# Side-chain swaps in a minibinder against a Burkholderia sugar ABC transporter ATPase

The surface covered by this 90-residue minibinder spanned helices, strands and loops of a Burkholderia sugar ABC transporter ATPase, mixing hydrophobic patches with charged side chains. All structures and binding effects described here, however plausible, were computed rather than measured.

Target sequence: MSDNFTYLVDPVVSLAEAPAEAQRMIAWLQARGIVGAATRVGDLYRDDFRTYGMEAGDLAEIDDVGYPLGPHYASACDANAHLPPSIPNWLEIVVERRVFDAGGGGLEVFCPACDAEQTSLGNAWGIAISNWFDGDDDAPLTCGVCGHRQPMTRWRYEPRWAFGNLGFCFQNWLLSDAFIAEFGAAYGRPLTVVHQHI

Starting binder: KDRSKVLSALSREERKELAELIASGKKLKEDEGFKAHIAGVDLVVYPNEDGKLVFVFEADEEFSKKEQLNILKRASNAYGEDNIVIFRKR

Folding the sequences together gives this model.
Amino acid sequence: MSDNFTYLVDPVVSLAEAPAEAQRMIAWLQARGIVGAATRVGDLYRDDFRTYGMEAGDLAEIDDVGYPLGPHYASACDANAHLPPSIPNWLEIVVERRVFDAGGGGLEVFCPACDAEQTSLGNAWGIAISNWFDGDDDAPLTCGVCGHRQPMTRWRYEPRWAFGNLGFCFQNWLLSDAFIAEFGAAYGRPLTVVHQHI
Amino acid sequence: KDRSKVLSALSREERKELAELIASGKKLKEDEGFKAHIAGVDLVVYPNEDGKLVFVFEADEEFSKKEQLNILKRASNAYGEDNIVIFRKR
């Protein structure tokens, strides 16, 4: 069974400002009972760790923070979601420079100027994404069809990807469109929705 | 750096090359495999003597258990569950 994660990503917030925005939205979610208290992720796996091929010692090494389902988690979910999300099912917050990819199923990259799909980027793709990870916000791609050159983060990706410093990961939740809109309104800046299937 | 992204970050050309290698039915050694380098990770993929896909991820630092789990899930989802995944530190 694959995992289906939904990331709500702020593509423009700085790494310096991201922690404060994360804390504000965690408080917003907790006030609505959507998520519970901060919990060590290793403790959240406790009941199912062998299902994921982990040993007990592996759990001791996972100190990341997760926010488990709150008593009102279902208010964030599609009305057709009849069961709690499968484990892993906690919220994790990414506060670091990250590619928020859609998973391993494929990626189509389209030039922002001429909309041509890029079928022959060769090494240029790997170089650009590696440079972006290393801090080059302007790491470019050049369109093989029209020659347009622009930072890779401004290209169109299908399925949608995001690049940024802050992402709210709802693991295996089936978020409603209404909740995504309400969360975005409370956040106060545009959020990119990335659906990750892994 | 998020080193779990290597498989999803393969270009369309790289994915086509890997798919053709898999479809070839060949049995290869590691040095004959598909190769990619993304975000400080060297990836090699080859079908071994038994026809199983072997994924080798190599980086300057050890992969955390969380990274390993994420990579295993991605490889399984994209290429099937009966694969071998190896993590190496340079």
């Amino acid at each position: 069974m694959s995992d289906n994660f939904t990331y709500l990503v702020d593509p423009v917030v700085s790494l310096a400002e991201a922690p404060a925005e994360a804390q504000r939205m965690i408080a917003w979610l907790q006030a609505r009972g959507i998520v519970g208290a901060a919990t060590r992720v290793g403790d959240l796996y406790r009941d199912d760790f062998r299902t994921y091929g982990m040993e007990a010692g592996d759990l001791a090494e996972i100190d990341d923070v997760g926010y488990p389902l709150g008593p009102h988690y279902a208010s964030a979910c599609d009305a057709n979601a009849h069961l709690p999300p499968s484990i892993p099912n906690w919220l994790e917050i990414v506060v670091e420079r990250r590619v928020f990819d859609a998973g391993g199923g494929g990626l189509e990259v389209f030039c922002p100027a001429c909309d041509a799909e890029q079928t022959s980027l060769g090494n240029a793709w790997g170089i650009a994404i590696s440079n972006w990870f290393d801090g080059d916000d302007d790491a470019p791609l050049t369109c093989g069809v029209c020659g347009h050159r622009q930072p890779m983060t401004r290209w169109r990706y299908e399925p949608r990807w995001a690049f940024g410093n802050l992402g709210f990961c709802f693991q295996n939740w089936l978020l409603s469109d209404a909740f995504i809109a309400e969360f975005g309104a409370a956040y106060g800046r545009p959020l990119t929705v990335v659906h990750q299937h892994i | 750096k998020d080193r779990s992204k290597v498989l999803s970050a393969l270009s369309r050309e790289e994915r086509k090359e890997l798919a053709e290698l898999i479809a070839s039915g060949k049995k290869l050694k590691e040095d004959e495999g598909f190769k990619a380098h993304i975000a400080g990770v060297d990836l090699v993929v080859y079908p071994n003597e038994d026809g199983k896909l072997v994924f080798v991820f190599e980086a300057d630092e050890e992969f955390s258990k969380k990274e390993q789990l994420n990579i295993l899930k991605r490889a399984s989802n994209a290429y099937g569950e009966d694969n071998i995944v190896i993590f190496r530190k340079r």

Each variant was compared with the reference, the best design up to that point. Target residues appear in three-letter form (Asp101), while binder residues are spelled out (serine 8).

## 1. Serine 8 to alanine

Serine 8, in the binder's first helix, hydrogen-bonded to Asp101 and touched Gly103. The swap to alanine improved predicted binding and was carried forward. Alanine still lay against Asp101, and its preference for helices may have outweighed the lost hydrogen bond.

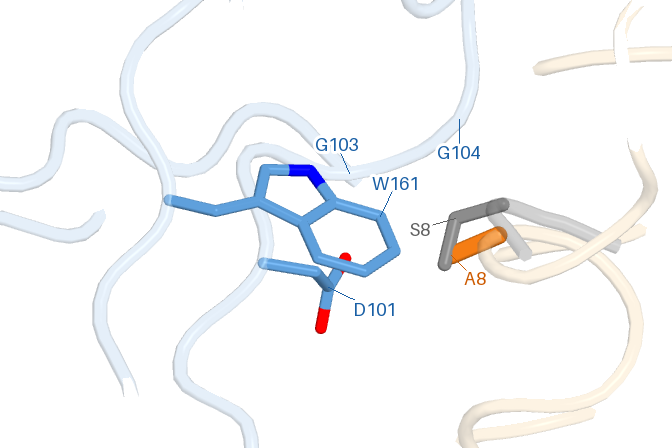
Serine 8 (gray) to alanine (orange), with target residues Asp101, Gly103, Gly104 and Trp161 in blue. Dashes in these pictures mark polar contacts in a single prediction; the description keeps to bonds found in a majority of the models.

## 2. Asparagine 70 to tyrosine and lysine 73 to leucine

In the third helix, asparagine 70 grazed Ile198, while lysine 73 lay against Tyr52 and formed salt bridges with Asp3 and Asp48. The variant greatly underperformed in silico and was dropped. No reliable complex emerged, possibly because leucine could not pair with the aspartates, although neither swap was tested alone.

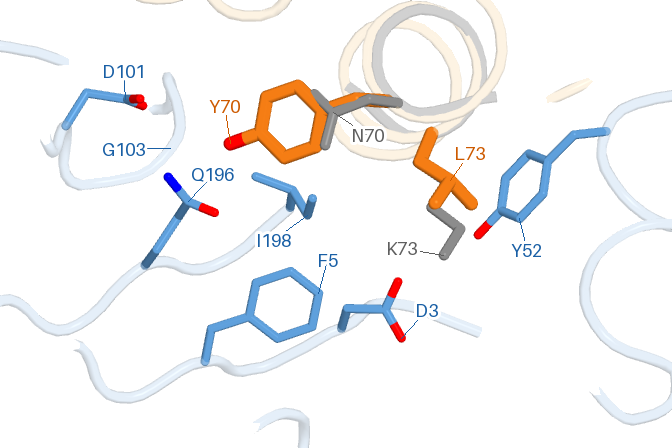
Asparagine 70 to tyrosine and lysine 73 to leucine, overlaid on the reference pose near Asp3, Tyr52 and Ile198.

## 3. Lysine 65 to asparagine and leucine 72 to arginine

In the same helix, lysine 65 paired with Asp58 and touched Met54 and Glu61, and leucine 72 rested on Tyr52 and Met54. Superior by the score, this variant became the reference. Asparagine hydrogen-bonded to the Asp58 backbone, arginine kept both of leucine's partners, and leucine 69 now reached Leu59. The helix probably sat more snugly, through either swap or both.

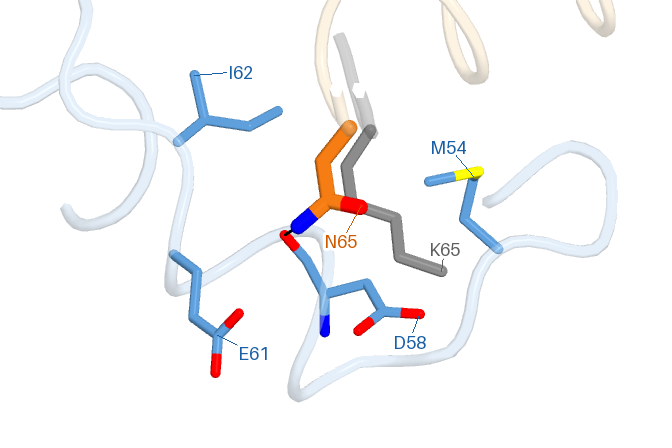
Lysine 65 to asparagine, beside Met54, Asp58 and Glu61.

## 4. Alanine 78 to tyrosine

Alanine 78, also in the third helix, had no consistent target partner. With tyrosine, predicted binding was essentially unchanged, so alanine stayed. The ring met Gly103, Gly104 and Ile198, with a hydrogen bond to the Gly104 backbone. Why these contacts brought no gain was unclear.

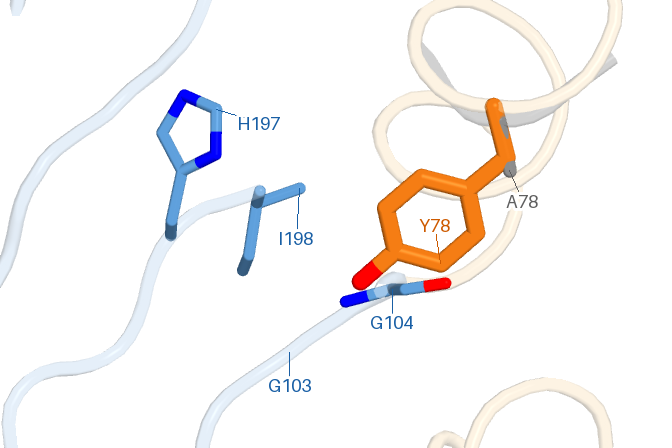
Alanine 78 to tyrosine, near Gly103, Gly104 and Ile198.

## 5. Leucine 69 to isoleucine

Leucine 69 projected from the third helix into a hydrophobic cluster of Tyr45, Tyr52, Met54 and Leu59. Isoleucine sharply reduced predicted binding and was not kept. The binder could not be placed with confidence, suggesting that branching nearer the backbone suited the cluster or the helix poorly.

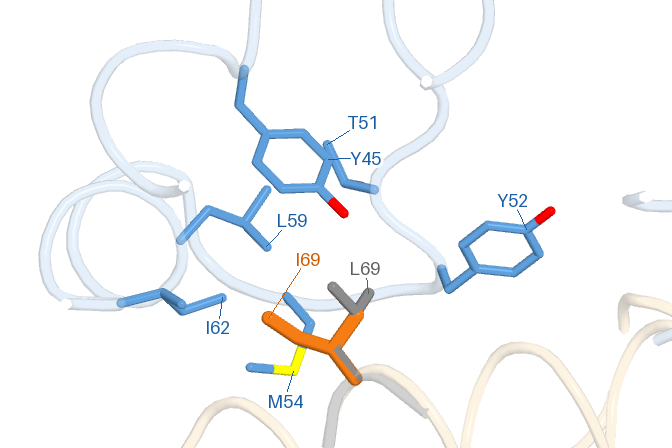
Leucine 69 to isoleucine, overlaid on the reference pose among Tyr45, Tyr52, Met54 and Leu59.

## 6. Lysine 73 to tryptophan

Lysine 73 bridged to Asp3 and leaned on Tyr52. The tryptophan variant was far less likely to bind, by the model, and lysine remained. Its binding geometry was uncertain. Like leucine earlier, tryptophan removed a positive charge that this site probably favored.

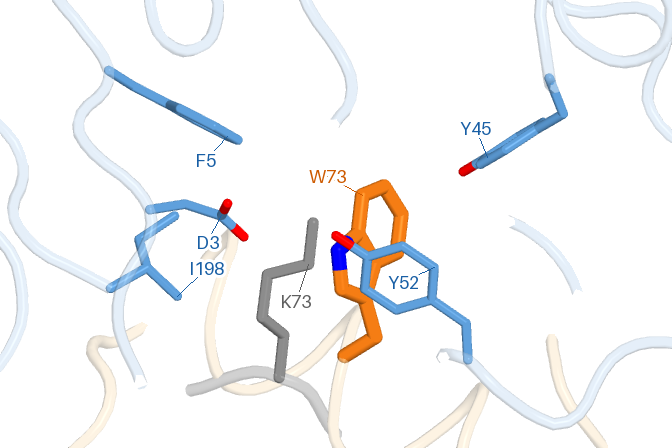
Lysine 73 to tryptophan, with Asp3, Phe5 and Tyr52.

## 7. Aspartate 2 to tyrosine and lysine 66 to isoleucine

Aspartate 2, in the opening loop, paired with Arg98, while lysine 66, in the third helix, bridged to Asp64 and Glu92 and touched Ile62. The double swap was far inferior by the score and was set aside. It gave no dependable pose, perhaps because salt bridges were removed at both sites, though their separate costs were unknown.

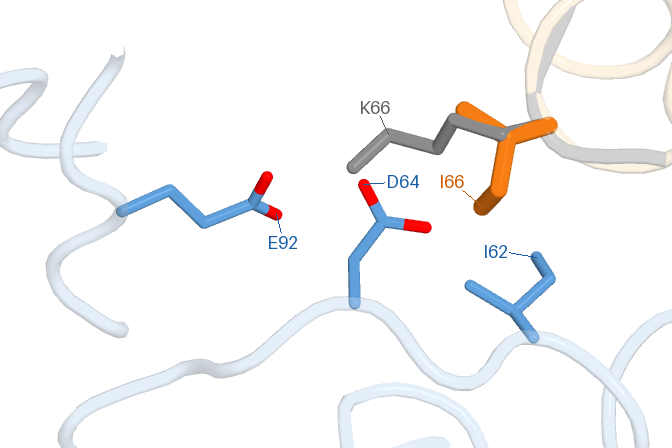
Lysine 66 to isoleucine, superimposed on the reference pose beside Ile62, Asp64 and Glu92.

## 8. Leucine 69 to glycine

Leucine 69, nestled among Tyr45, Tyr52, Met54 and Leu59, was changed to glycine. Predicted binding fell steeply, and the reference stood. No convincing complex formed in the model. Glycine presumably left the cluster unfilled and loosened the helix.

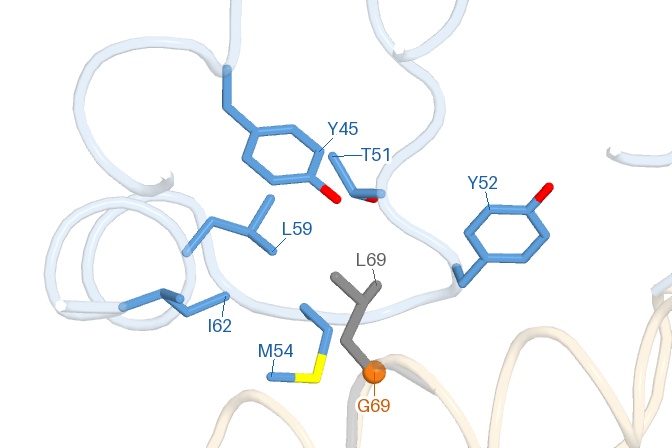
Leucine 69 to glycine, overlaid on the reference pose among Tyr45, Tyr52, Met54 and Leu59.

## 9. Leucine 69 to arginine

Arginine next replaced leucine 69 in the same hydrophobic cluster. This variant underperformed badly in silico and was discarded. Its placement was unresolved, but a long, charged side chain probably matched the cluster poorly. All three replacements pointed to a need for leucine's particular nonpolar shape.

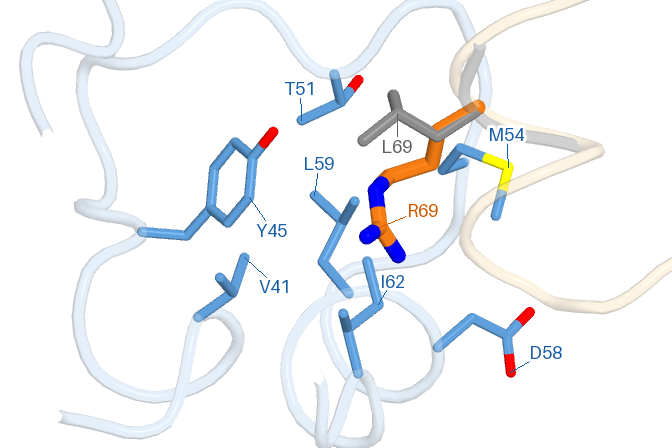
Leucine 69 to arginine, superimposed on the reference pose near Tyr45, Met54, Asp58 and Leu59.

## 10. Isoleucine 38 to lysine

Isoleucine 38, in the binder's first strand, only brushed Ile129 and Ser130. By the model, lysine made binding much less likely, so isoleucine was retained. No trustworthy pose was found. Such light contacts did not explain the drop, and isoleucine may instead have supported the binder's own fold.

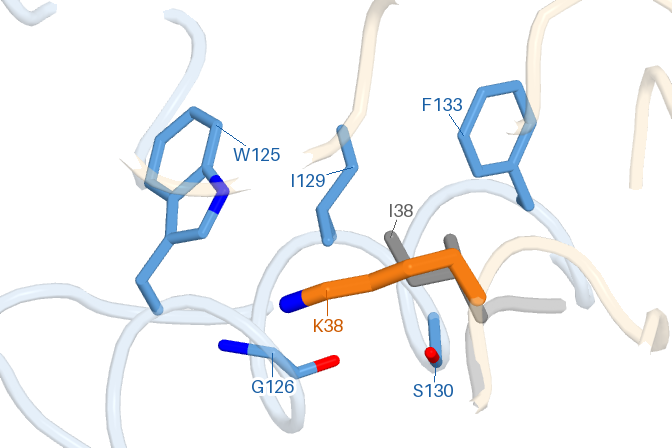
Isoleucine 38 to lysine, overlaid on the reference pose near Ile129, Ser130 and Phe133.

## 11. Aspartate 2 to glutamine and alanine 8 to asparagine

Aspartate 2 formed its salt bridge with Arg98, and alanine 8 touched Asp101. Swapping both greatly reduced predicted binding, and neither change was kept. Glutamine hydrogen-bonded to the Val99 backbone and asparagine to Asp101, but the binder's salt bridges to Arg98, Asp64 and Asp3 disappeared. Those losses plausibly outweighed the new bonds.

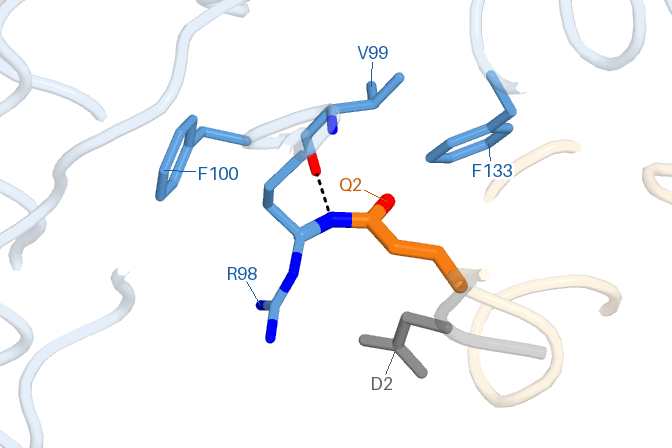
Aspartate 2 to glutamine, with Arg98, Val99 and Phe133.

## 12. Glutamate 81 to arginine

Glutamate 81, in a loop after the third helix, made a salt bridge with Arg50. Arginine proved much inferior by the score and was not adopted. The model could not dock this variant reliably, probably because the charge reversal turned attraction into repulsion.

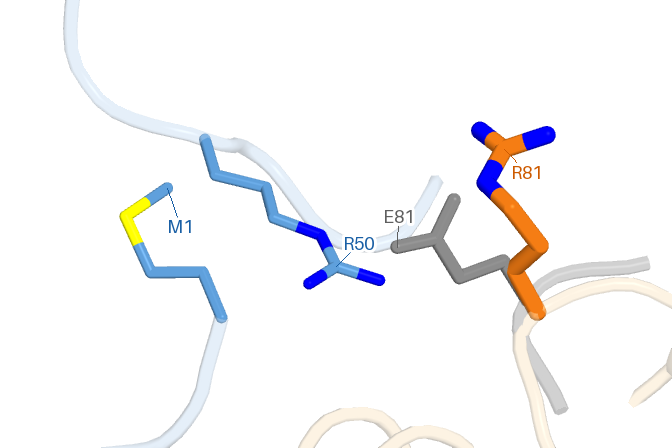
Glutamate 81 to arginine, superimposed on the reference pose beside Met1 and Arg50.

## 13. Lysine 5 to phenylalanine

Lysine 5, in the first helix, paired with Asp101, hydrogen-bonded to the Val99 backbone and touched Phe133, with the positive Arg98 close by. Phenylalanine strongly outperformed it in silico and entered the reference. The ring settled against Val99, Asp101, Ile129 and Phe133, while lysine 1 and arginine 3 also reached Phe133. Covering nonpolar surface and relieving repulsion from Arg98 likely more than repaid the lost polar bonds.

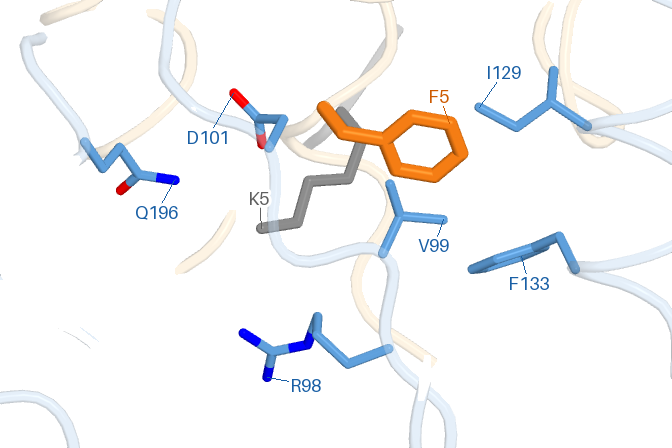
Lysine 5 to phenylalanine, among Arg98, Val99, Asp101, Ile129 and Phe133.

## 14. Aspartate 2 to arginine and alanine 9 to tryptophan

Aspartate 2 still paired with Arg98, and the backbone of alanine 9, in the first helix, hydrogen-bonded to Trp125. Predicted binding was severely reduced, leaving the reference in place. Tryptophan kept that bond and contacted Val99, Ile129, Phe133 and Trp161, but the Arg98 salt bridge vanished, and lysine 1 and arginine 3 left Phe133. Charge reversal, crowding or both could have been responsible.

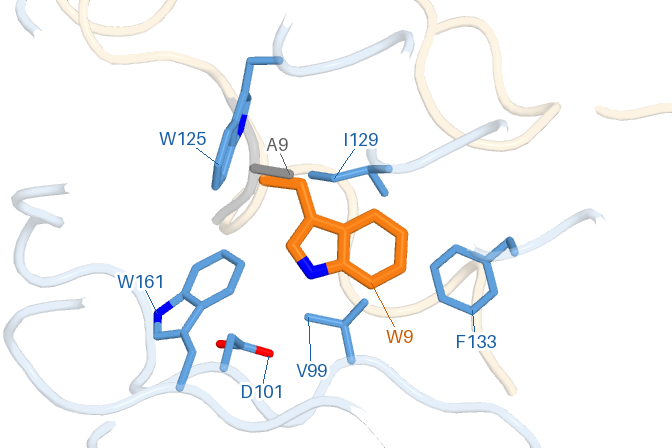
Alanine 9 to tryptophan, with Val99, Trp125, Ile129, Phe133 and Trp161.

## 15. Alanine 39 to asparagine

Alanine 39, in a loop, rested on Phe133 and hydrogen-bonded through its backbone to Ser130. The asparagine variant was less likely to bind, by the model, and was dropped. It touched Ile129 and Phe133 but lost the Ser130 bond, perhaps because the loop accommodated a larger side chain poorly.

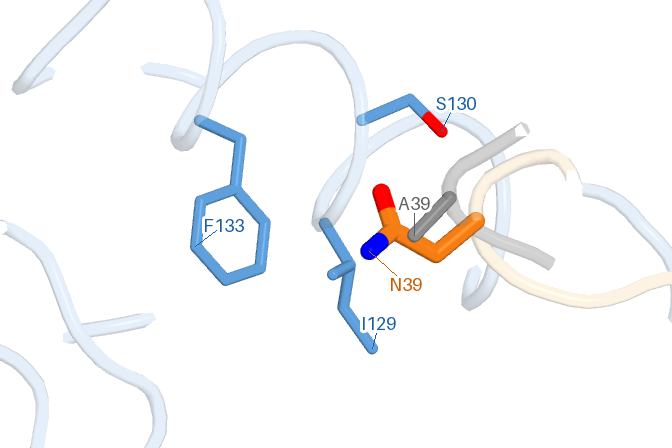
Alanine 39 to asparagine, beside Ile129, Ser130 and Phe133.

## 16. Isoleucine 38 to tyrosine and alanine 39 to lysine

Isoleucine 38 skimmed Ile129 and Ser130, while alanine 39 engaged Ser130 and Phe133. Together the swaps underperformed in silico and were not retained. Tyrosine met Gly126 and Ile129, and lysine kept the backbone bond while adding a salt bridge to Asp134. However, leucine 69 lost touch with Tyr45, hinting that the added bulk shifted the binder.

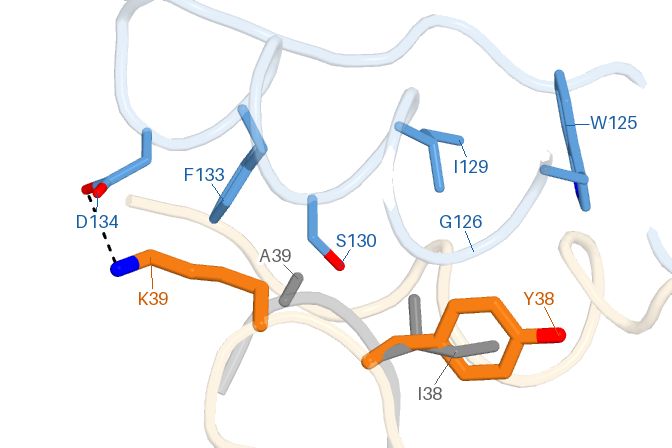
Isoleucine 38 to tyrosine and alanine 39 to lysine, near Gly126, Ile129, Ser130, Phe133 and Asp134.

## What the target wants from a binder

The best design was variant 13, far superior to the start by the score. It combined lysine 5 to phenylalanine, serine 8 to alanine, lysine 65 to asparagine and leucine 72 to arginine.

Final binder: KDRSFVLAALSREERKELAELIASGKKLKEDEGFKAHIAGVDLVVYPNEDGKLVFVFEADEEFSNKEQLNIRKRASNAYGEDNIVIFRKR

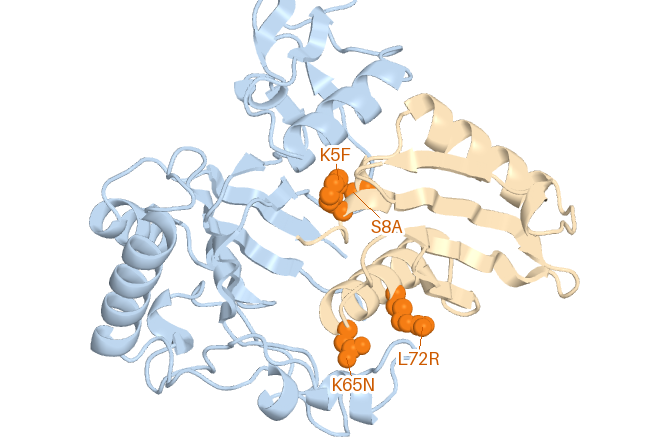
The final complex, with the target pale blue, the binder pale orange and side chains that differ from the start as orange spheres.

The predictions favored two hydrophobic anchors on the binder: phenylalanine 5 against Val99, Ile129 and Phe133, and leucine 69 among Tyr45, Tyr52, Met54 and Leu59. Around them, they favored complementary charges, with lysine 73 facing Asp3 and glutamate 81 facing Arg50. Aspartate 2 and lysine 66 appeared to serve similarly, although they were changed only in double swaps. Asparagine 65 and arginine 72 were favored as a pair.

Elsewhere, the model preferred small alanines at binder positions 8 and 39 and a nonpolar isoleucine at 38. It disfavored reshaping leucine 69, removing or reversing those complementary charges, and adding bulk at positions 38 and 39, even when the larger residues made new contacts.